A binder for this site has to cover exposed methionines, leucines and valines while also accommodating the acidic and basic side chains scattered among them. Burying a greasy patch usually pays, whereas burying a charge without a partner usually costs, and here the two sit side by side on a mostly helical surface. The target is the NIF system FeS cluster assembly NifU C-terminal domain-containing protein from Theileria orientalis, and the binder is a 64-residue minibinder with three helices.

Target sequence: MRPFRGFSSKAVIPESYSEQETEVVESIKMLIEKRIRPVIQQDGGDVSFVSYDPSTVGYVYVKLSGACVGCVQSDITLKHMIQGMLCHYLDEITAVYSVDDDNNIITSSSANY

Starting design: PPSPRARRKRRRLIRNLRAFDQPGGPDLAEAIASDLAFLRRYPEFRRYFWPLIARDMRRLAALQ

This is the structural model for those sequences.
């Protein structure tokens, strides 16, 4: 068994989605738009969908922006909330990662330095 | 591929999300209950979601 691409520092961005994967992506986008973005926007931030990687365990990549961009504490809290929300409602999803403008994954260990 | 359970759960989510946009209907009560279940599991997020939940509860009460 090949492990997930957990050693990559970059988001996985599939070139295309199957019909079933498209339905999952549309559900992710709708949940973000209807429940998650309004919560984040109350604090002056924003979130956008980047990609869904269905290949092994179901990862979602998002980009956080707004007043707390680069504030690692806020990014960790928001990522954890988004992950909790998506995983709660969608069995296809196991984790959420935030990315920067170059699609590099932002981690808590990179933030503690 | 997603299991039938995962597909049913996803369909329920979409119905609940649509209920938040449409005033009224029994689906609004179910949608609020679903969000409250999430906040029971993650109480640390209640303060972030409270304005949204409170608005939706007021909308449900207005339908009575």
């Amino acid at each position: 068994m090949r492990p997930f691409r957990g050693f990559s520092s970059k988001a996985v961005i599939p070139e295309s989605y199957s019909e079933q994967e498209t339905e999952v992506v549309e559900s992710i986008k709708m949940l973000i738009e209807k429940r998650i973005r309004p919560v984040i926007q109350q604090d002056g931030g924003d979130v956008s969908f980047v990609s869904y990687d269905p290949s092994t365990v179901g990862y979602v990549y998002v980009k956080l922006s707004g007043a707390c961009v680069g504030c690692v504490q806020s990014d960790i809290t928001l990522k954890h909330m988004i992950q909790g929300m998506l995983c709660h409602y969608l069995d296809e999803i196991t984790a959420v990662y935030s990315v920067d403008d170059d699609n590099n994954i932002i981690t808590s260990s990179s933030a503690n330095y | 591929p997603p299991s039938p359970r995962a597909r049913r759960k996803r369909r329920r989510l979409i119905r609940n999300l649509r209920a938040f946009d449409q005033p009224g209907g029994p689906d609004l009560a179910e949608a609020i209950a679903s969000d409250l279940a999430f906040l029971r599991r993650y109480p640390e997020f209640r303060r972030y979601f409270w304005p949204l939940i409170a608005r939706d509860m007021r909308r449900l009460a207005a339908l009575q």

Nothing here has been tested at the bench, so every structure and every effect on binding is a model's prediction. Each round mutates the working design, meaning the best one so far, and is compared with it.

Round 1 tries L52N in helix 3, and predicted binding is essentially unchanged. The leucine rests against the target's R35 and P38, whereas the asparagine only grazes target V39. Giving up this nonpolar contact at little cost suggests that it contributes modestly. The starting design remains the working design.

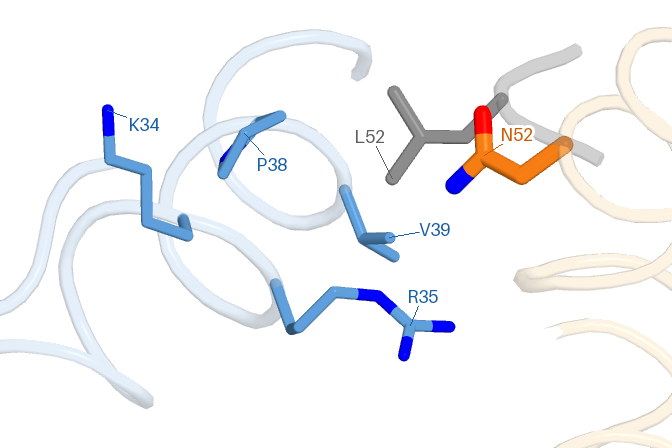
L52N near target K34, R35, P38 and V39, with the old side chain in gray, the new one in orange and target residues in blue. The close-ups each come from a single predicted structure, whose polar contacts are dashed; the text follows the consensus of the predictions, so the two can differ.

Round 2 makes L17F in helix 1, which reduces predicted binding. The leucine lies among target M30, L31, K34 and R35. The ring trades K34 for target Y89, while binder L13 loses target L31 and L90, and binder K9 no longer leans on Y89. The extra bulk probably disturbs its neighbors' fit, and L17 stays.

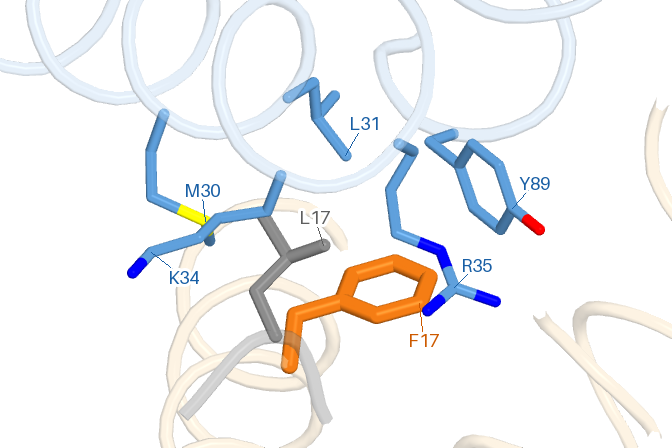
L17F with target M30, L31, K34, R35 and Y89.

Round 3 combines R10Q, F45M and L52N. Predicted binding is sharply reduced, and the model cannot place the binder with confidence. R10, in helix 1, normally forms salt bridges with target E23 and E92, while F45, in helix 3, covers target H80 and M81. L52N was tolerated alone, so suspicion falls on the other two, but this round cannot separate them. None is kept.

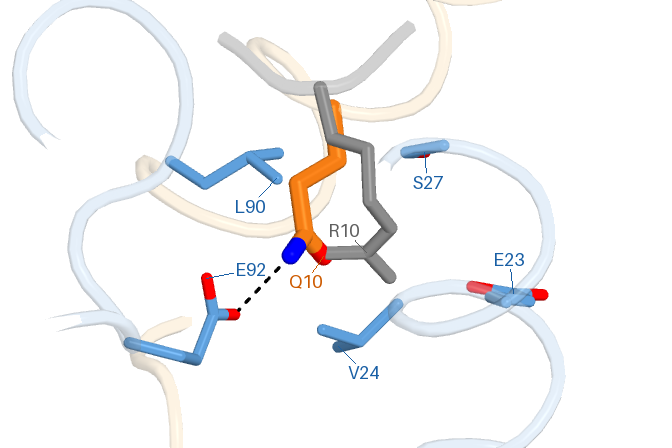
R10Q with target E23, V24, S27, L90 and E92.

Round 4 tests R10L alone, and predicted binding is greatly reduced, with no reliable docking. Besides pairing with the glutamates, the arginine lies along target V24, S27 and L90. Leucine offers a nonpolar surface but has neither the reach nor the charge, so the salt bridges are probably what makes R10 valuable. The arginine stays.

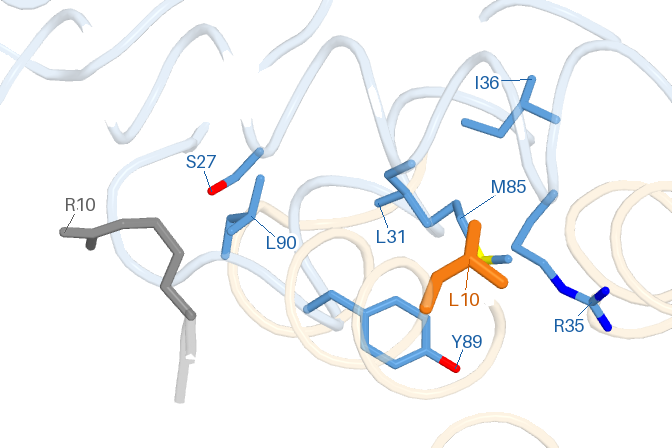
R10L, laid onto the earlier design's pose, with target S27, L31, R35, I36, M85, Y89 and L90.

In round 5, D21N in helix 1 reduces predicted binding. The aspartate sits against target K34 and forms a salt bridge with it, while the asparagine hardly reaches the lysine. Since the two side chains are almost the same size, the negative charge is the likely difference. D21 is retained.

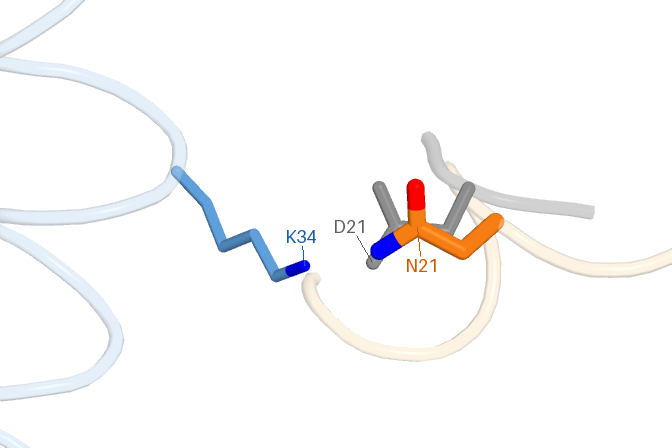
D21N beside target K34.

Round 6 brings K9H, A37V and Y48F together, and predicted binding is reduced. In helix 1, K9 pairs with target D91 and hydrogen bonds to the backbone of target H88; the shorter, mostly neutral histidine does neither. Position 37 in helix 2 only skims H88 either way. In helix 3, F48 keeps the backbone hydrogen bond to target Q42 but shifts from target T77 to V39. The lysine is a plausible but unisolated cause, and the set is dropped.

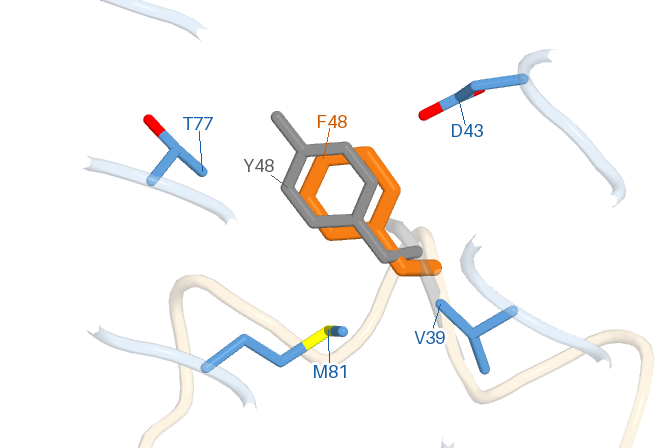
Y48F with target V39, D43, T77 and M81.

Round 7 makes L17I, and predicted binding is again reduced. Isoleucine keeps target M30, L31 and K34 but loses R35. Branching close to the backbone may leave it poorly shaped to reach that arginine, even though it is as hydrophobic as leucine. The working design is unaltered.

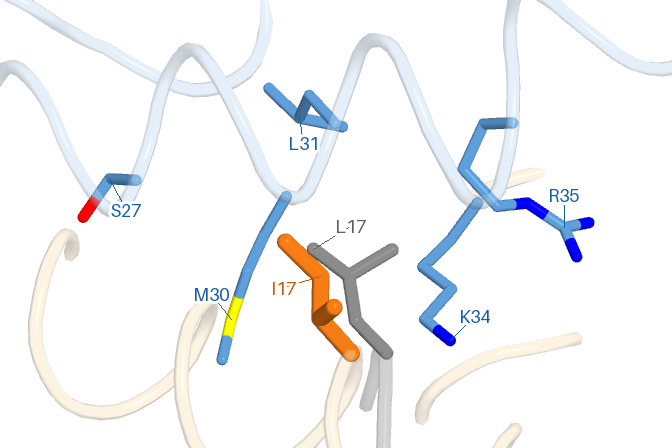
L17I with target S27, M30, L31, K34 and R35.

Round 8 tries D21L, F45Y and F49L. Predicted binding is heavily reduced, and the binder's placement becomes uncertain. D21L removes the charge facing target K34, F45Y adds a hydroxyl near target H80 and M81, and F49L shrinks the helix 3 ring that covers target V39, M81 and M85. Round 5 makes the lost charge a likely contributor, though the other mutations may share the cost. All are discarded.

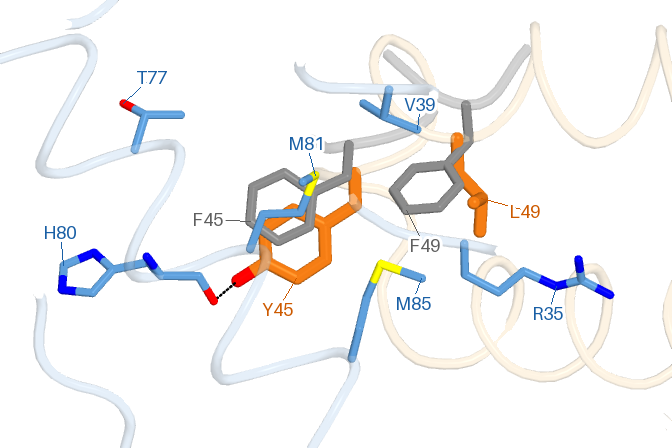
F45Y and F49L with target R35, V39, T77, H80, M81 and M85.

With F38Q in round 9, predicted binding is greatly reduced and no dependable complex emerges. This helix 2 phenylalanine lies over target G84, M85 and H88. Glycine has no side chain, so it leaves room for a flat ring to approach the target helix closely. A flexible, polar glutamine presumably fills that space poorly, and F38 stays.

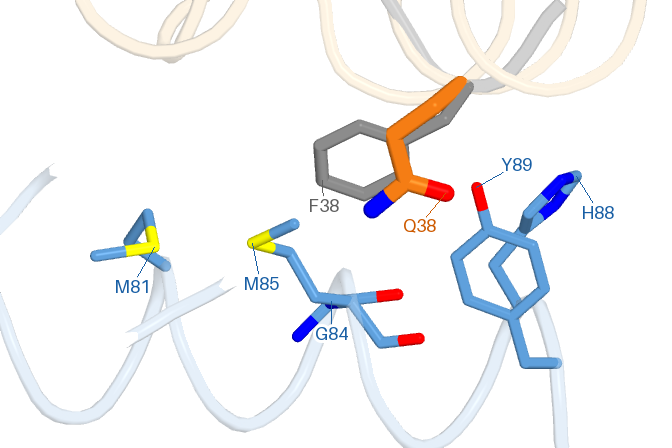
F38Q with target M81, G84, M85, H88 and Y89.

Round 10 combines K9T, F38Y and I53W, reducing predicted binding. The tyrosine keeps the phenylalanine's contacts and adds a hydrogen bond to the backbone of target M81. The threonine loses the lysine's bonds to target D91 and H88. In helix 3, I53 only brushes target R35, and the tryptophan finds no lasting contact. The new hydrogen bond is not enough to carry the set, which is dropped.

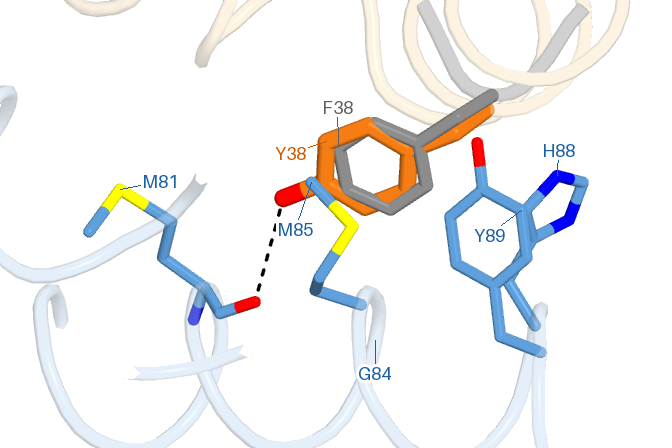
F38Y with target M81, G84, M85, H88 and Y89.

Round 11 makes F20D, D21A and F38M. Predicted binding is sharply reduced, leaving no trustworthy structure to inspect. In the working design, F20 in helix 1 leans on target R35, D21 pairs with target K34, and F38 covers the patch around target G84. The latter two positions have each proved sensitive alone, so either could contribute. Nothing carries forward.

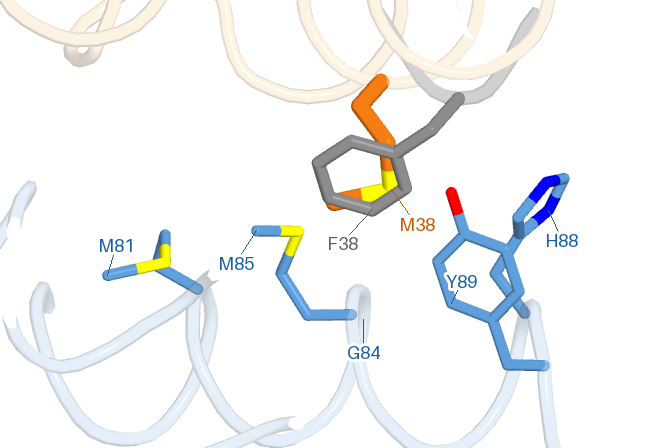
F38M with target M81, G84, M85, H88 and Y89.

Round 12 makes F20L, D35E and Y42F, and predicted binding is greatly improved. L20 still rests on target R35, and F42, in the loop after helix 2, still covers target G84. In helix 2, the longer E35 keeps the salt bridge to R35 but gives up the aspartate's hydrogen bonds to target Y89. Binder S34 also loses a hydrogen bond to Y89, while binder F38 gains contact with it and binder R41 now hydrogen bonds to target H88.

Trading polar bonds around that tyrosine for ring contact may help, but no single mutation can take the credit. All three enter the working design.

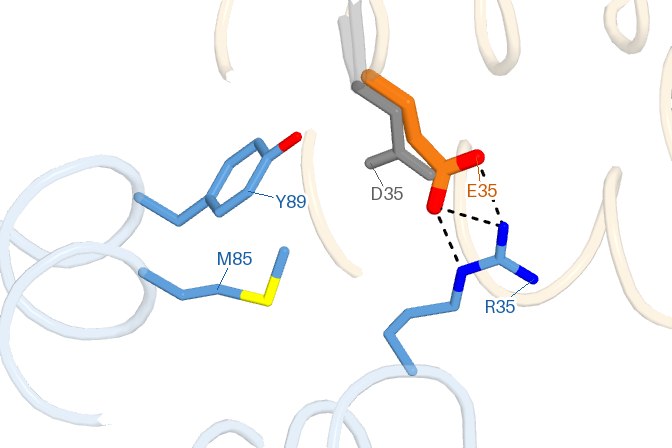
D35E with target R35, M85 and Y89.

Round 13 tries R5V, F38Y and F45Y, and predicted binding is reduced. Valine removes the salt bridge that R5, in helix 1, makes with target D91 in the working design. Both tyrosines hydrogen bond to the backbone of target M81, but Y38 loses target Y89. Hydroxyls must shed water to make such bonds, so they may gain little, although the lost charge could also explain the result. The set is left behind.

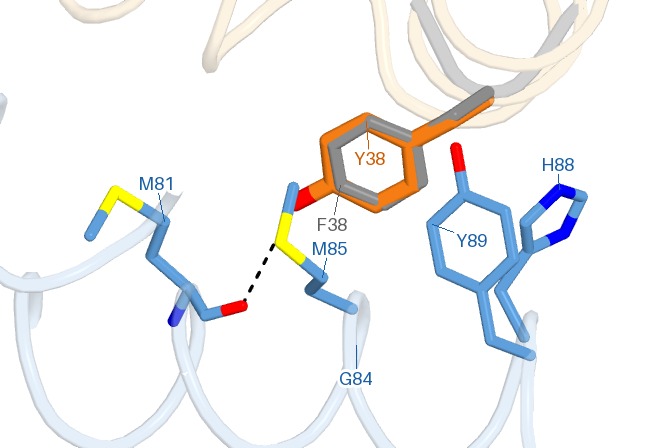
F38Y with target M81, G84, M85, H88 and Y89.

Round 14 makes L17Q, which improves predicted binding. The leucine here touches target M30, L31 and R35. The glutamine keeps M30, exchanges L31 for target K34 and hydrogen bonds to R35, while binder L20 comes away from that arginine. A slender side chain with a polar tip seems to suit this boundary between grease and charge, offering a bond that leucine, isoleucine and phenylalanine cannot. Q17 joins the working design.

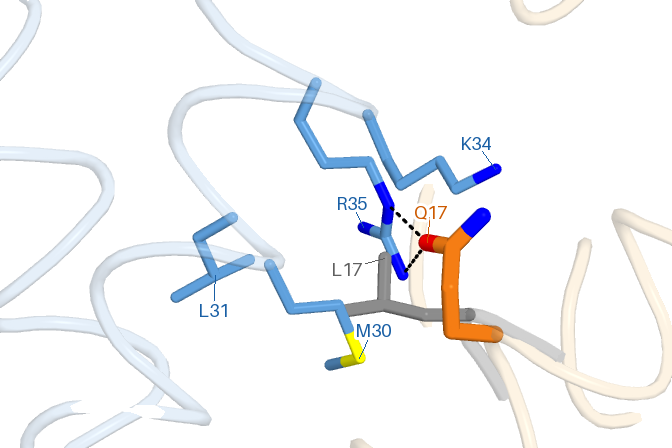
L17Q with target M30, L31, K34 and R35.

In round 15, I14M, Q17L and L52N together reduce predicted binding. M14, in helix 1, lies more fully against target S27 and M30 than the isoleucine does, and N52 lets go of target P38. L17 regains target L31 but forfeits the hydrogen bond to target R35. Undoing the previous gain is the simplest explanation, though it is not isolated here. The working design stands.

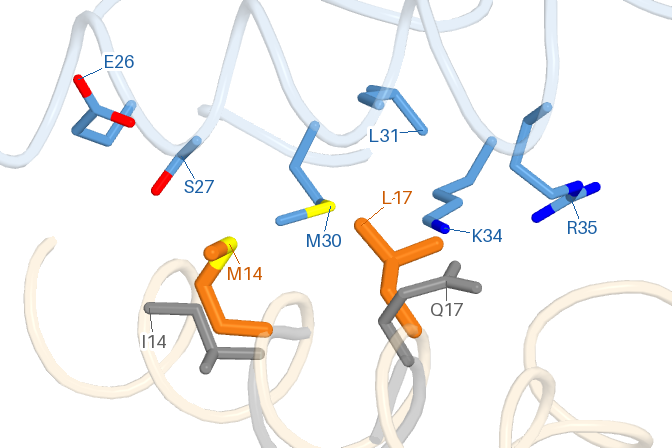
Q17L and I14M with target E26, S27, M30, L31, K34 and R35.

Round 16 places S34D in helix 2 and leaves predicted binding about the same. The aspartate keeps the serine's backbone hydrogen bond to target Y89 and adds side-chain contact and a further hydrogen bond. The cost of desolvating a carboxylate may cancel those gains. The serine stays.

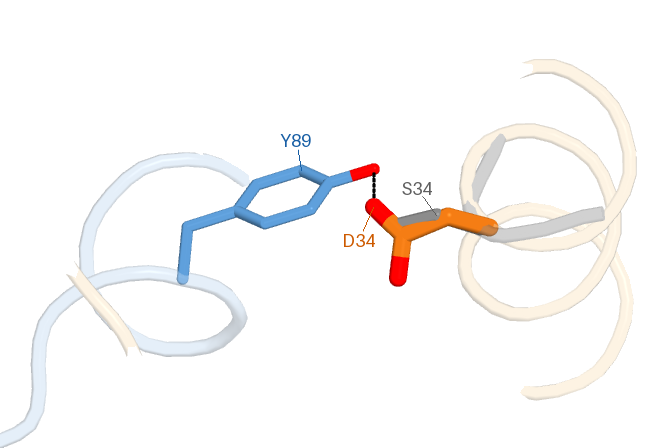
S34D beside target Y89.

Round 17 combines P1A, R5T and L52Y, with predicted binding effectively unchanged. The binder's first residue just grazes target Q20 either way. R5 now has only a faint contact with target D91, which the threonine loses. Y52 keeps target P38, hydrogen bonds to its backbone and reaches target V39. As in round 1, position 52 looks permissive, and the mutations are not adopted.

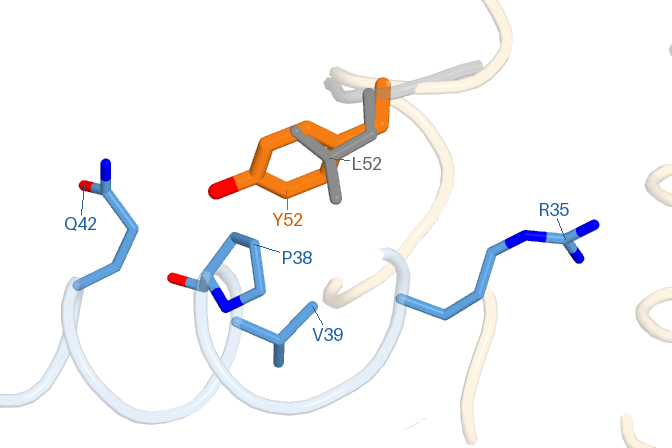
L52Y with target R35, P38, V39 and Q42.

Round 18 makes R5K, S34F and Y48M. Predicted binding is greatly reduced, and the binder docks differently. K5 has no persistent contact, and M48 keeps target V39 but loses target M81. F34 abandons the backbone hydrogen bond to target Y89 and settles on target G84, M85 and H88, where binder F38 normally sits. Competition for that patch could explain the shift, although the mutations are not separated. None is kept.

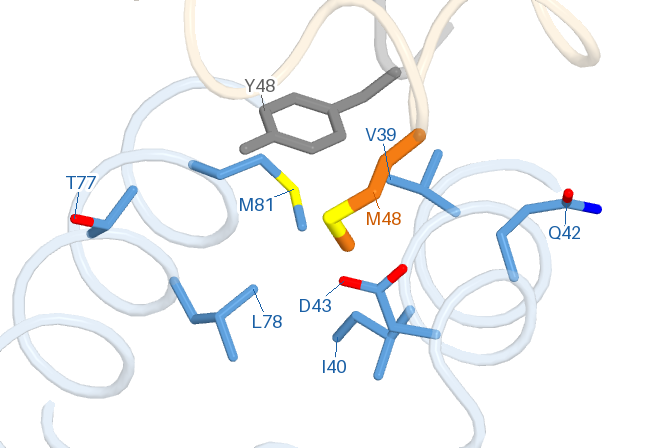
Y48M with target V39, I40, Q42, D43, T77, L78 and M81.

Round 19 tries F45L, and predicted binding holds about level. Leucine covers target H80 and M81 as the ring does, and binder E44 picks up a hydrogen bond to H80. Nonpolar cover seems to be enough here, with no need for an aromatic ring. The working design keeps F45.

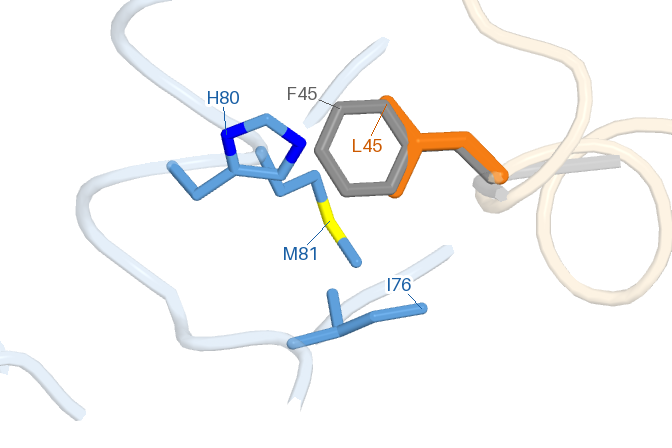
F45L with target I76, H80 and M81.

The best design overall is the one from round 14, carrying L17Q, F20L, D35E and Y42F. Its predicted binding is greatly improved over the start, and its interface is modelled with confidence.

Final design: PPSPRARRKRRRLIRNQRALDQPGGPDLAEAIASELAFLRRFPEFRRYFWPLIARDMRRLAALQ

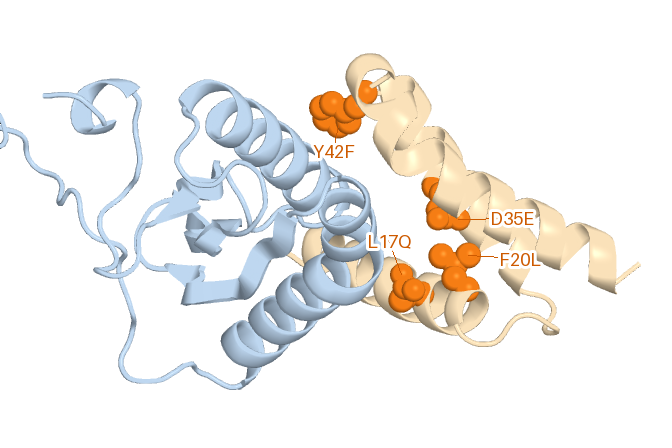
The whole final complex, with the target in pale blue, the binder in pale orange and side chains that differ from the start as orange spheres.

For this target, the predictions favor a hydrophobic center bordered by matched charges. The clearest requirements on the binder are arginine at 10 for target E23 and E92, aspartate at 21 for target K34, and phenylalanine at 38 against target M85, H88 and Y89. Glutamine is preferred at 17, where it can lie along target M30 and hydrogen bond to target R35. Lysine at 9, facing target D91, and the L20, E35 and F42 combination are worth keeping, though their evidence comes only from grouped mutations.

In the modelled complex, binder L13 covers target M30, L31 and Y89, while binder F45, Y48 and F49 cover the surface around target M81. Position 45 also accepts leucine, and position 52 tolerates quite different side chains. The predictions argue against neutralizing 10 or 21, putting glutamine at 38, using phenylalanine or isoleucine at 17 and, more tentatively, adding a large ring at 34. They also give no reason to add hydrogen bonds for their own sake, since several variants gain one without any improvement in predicted binding.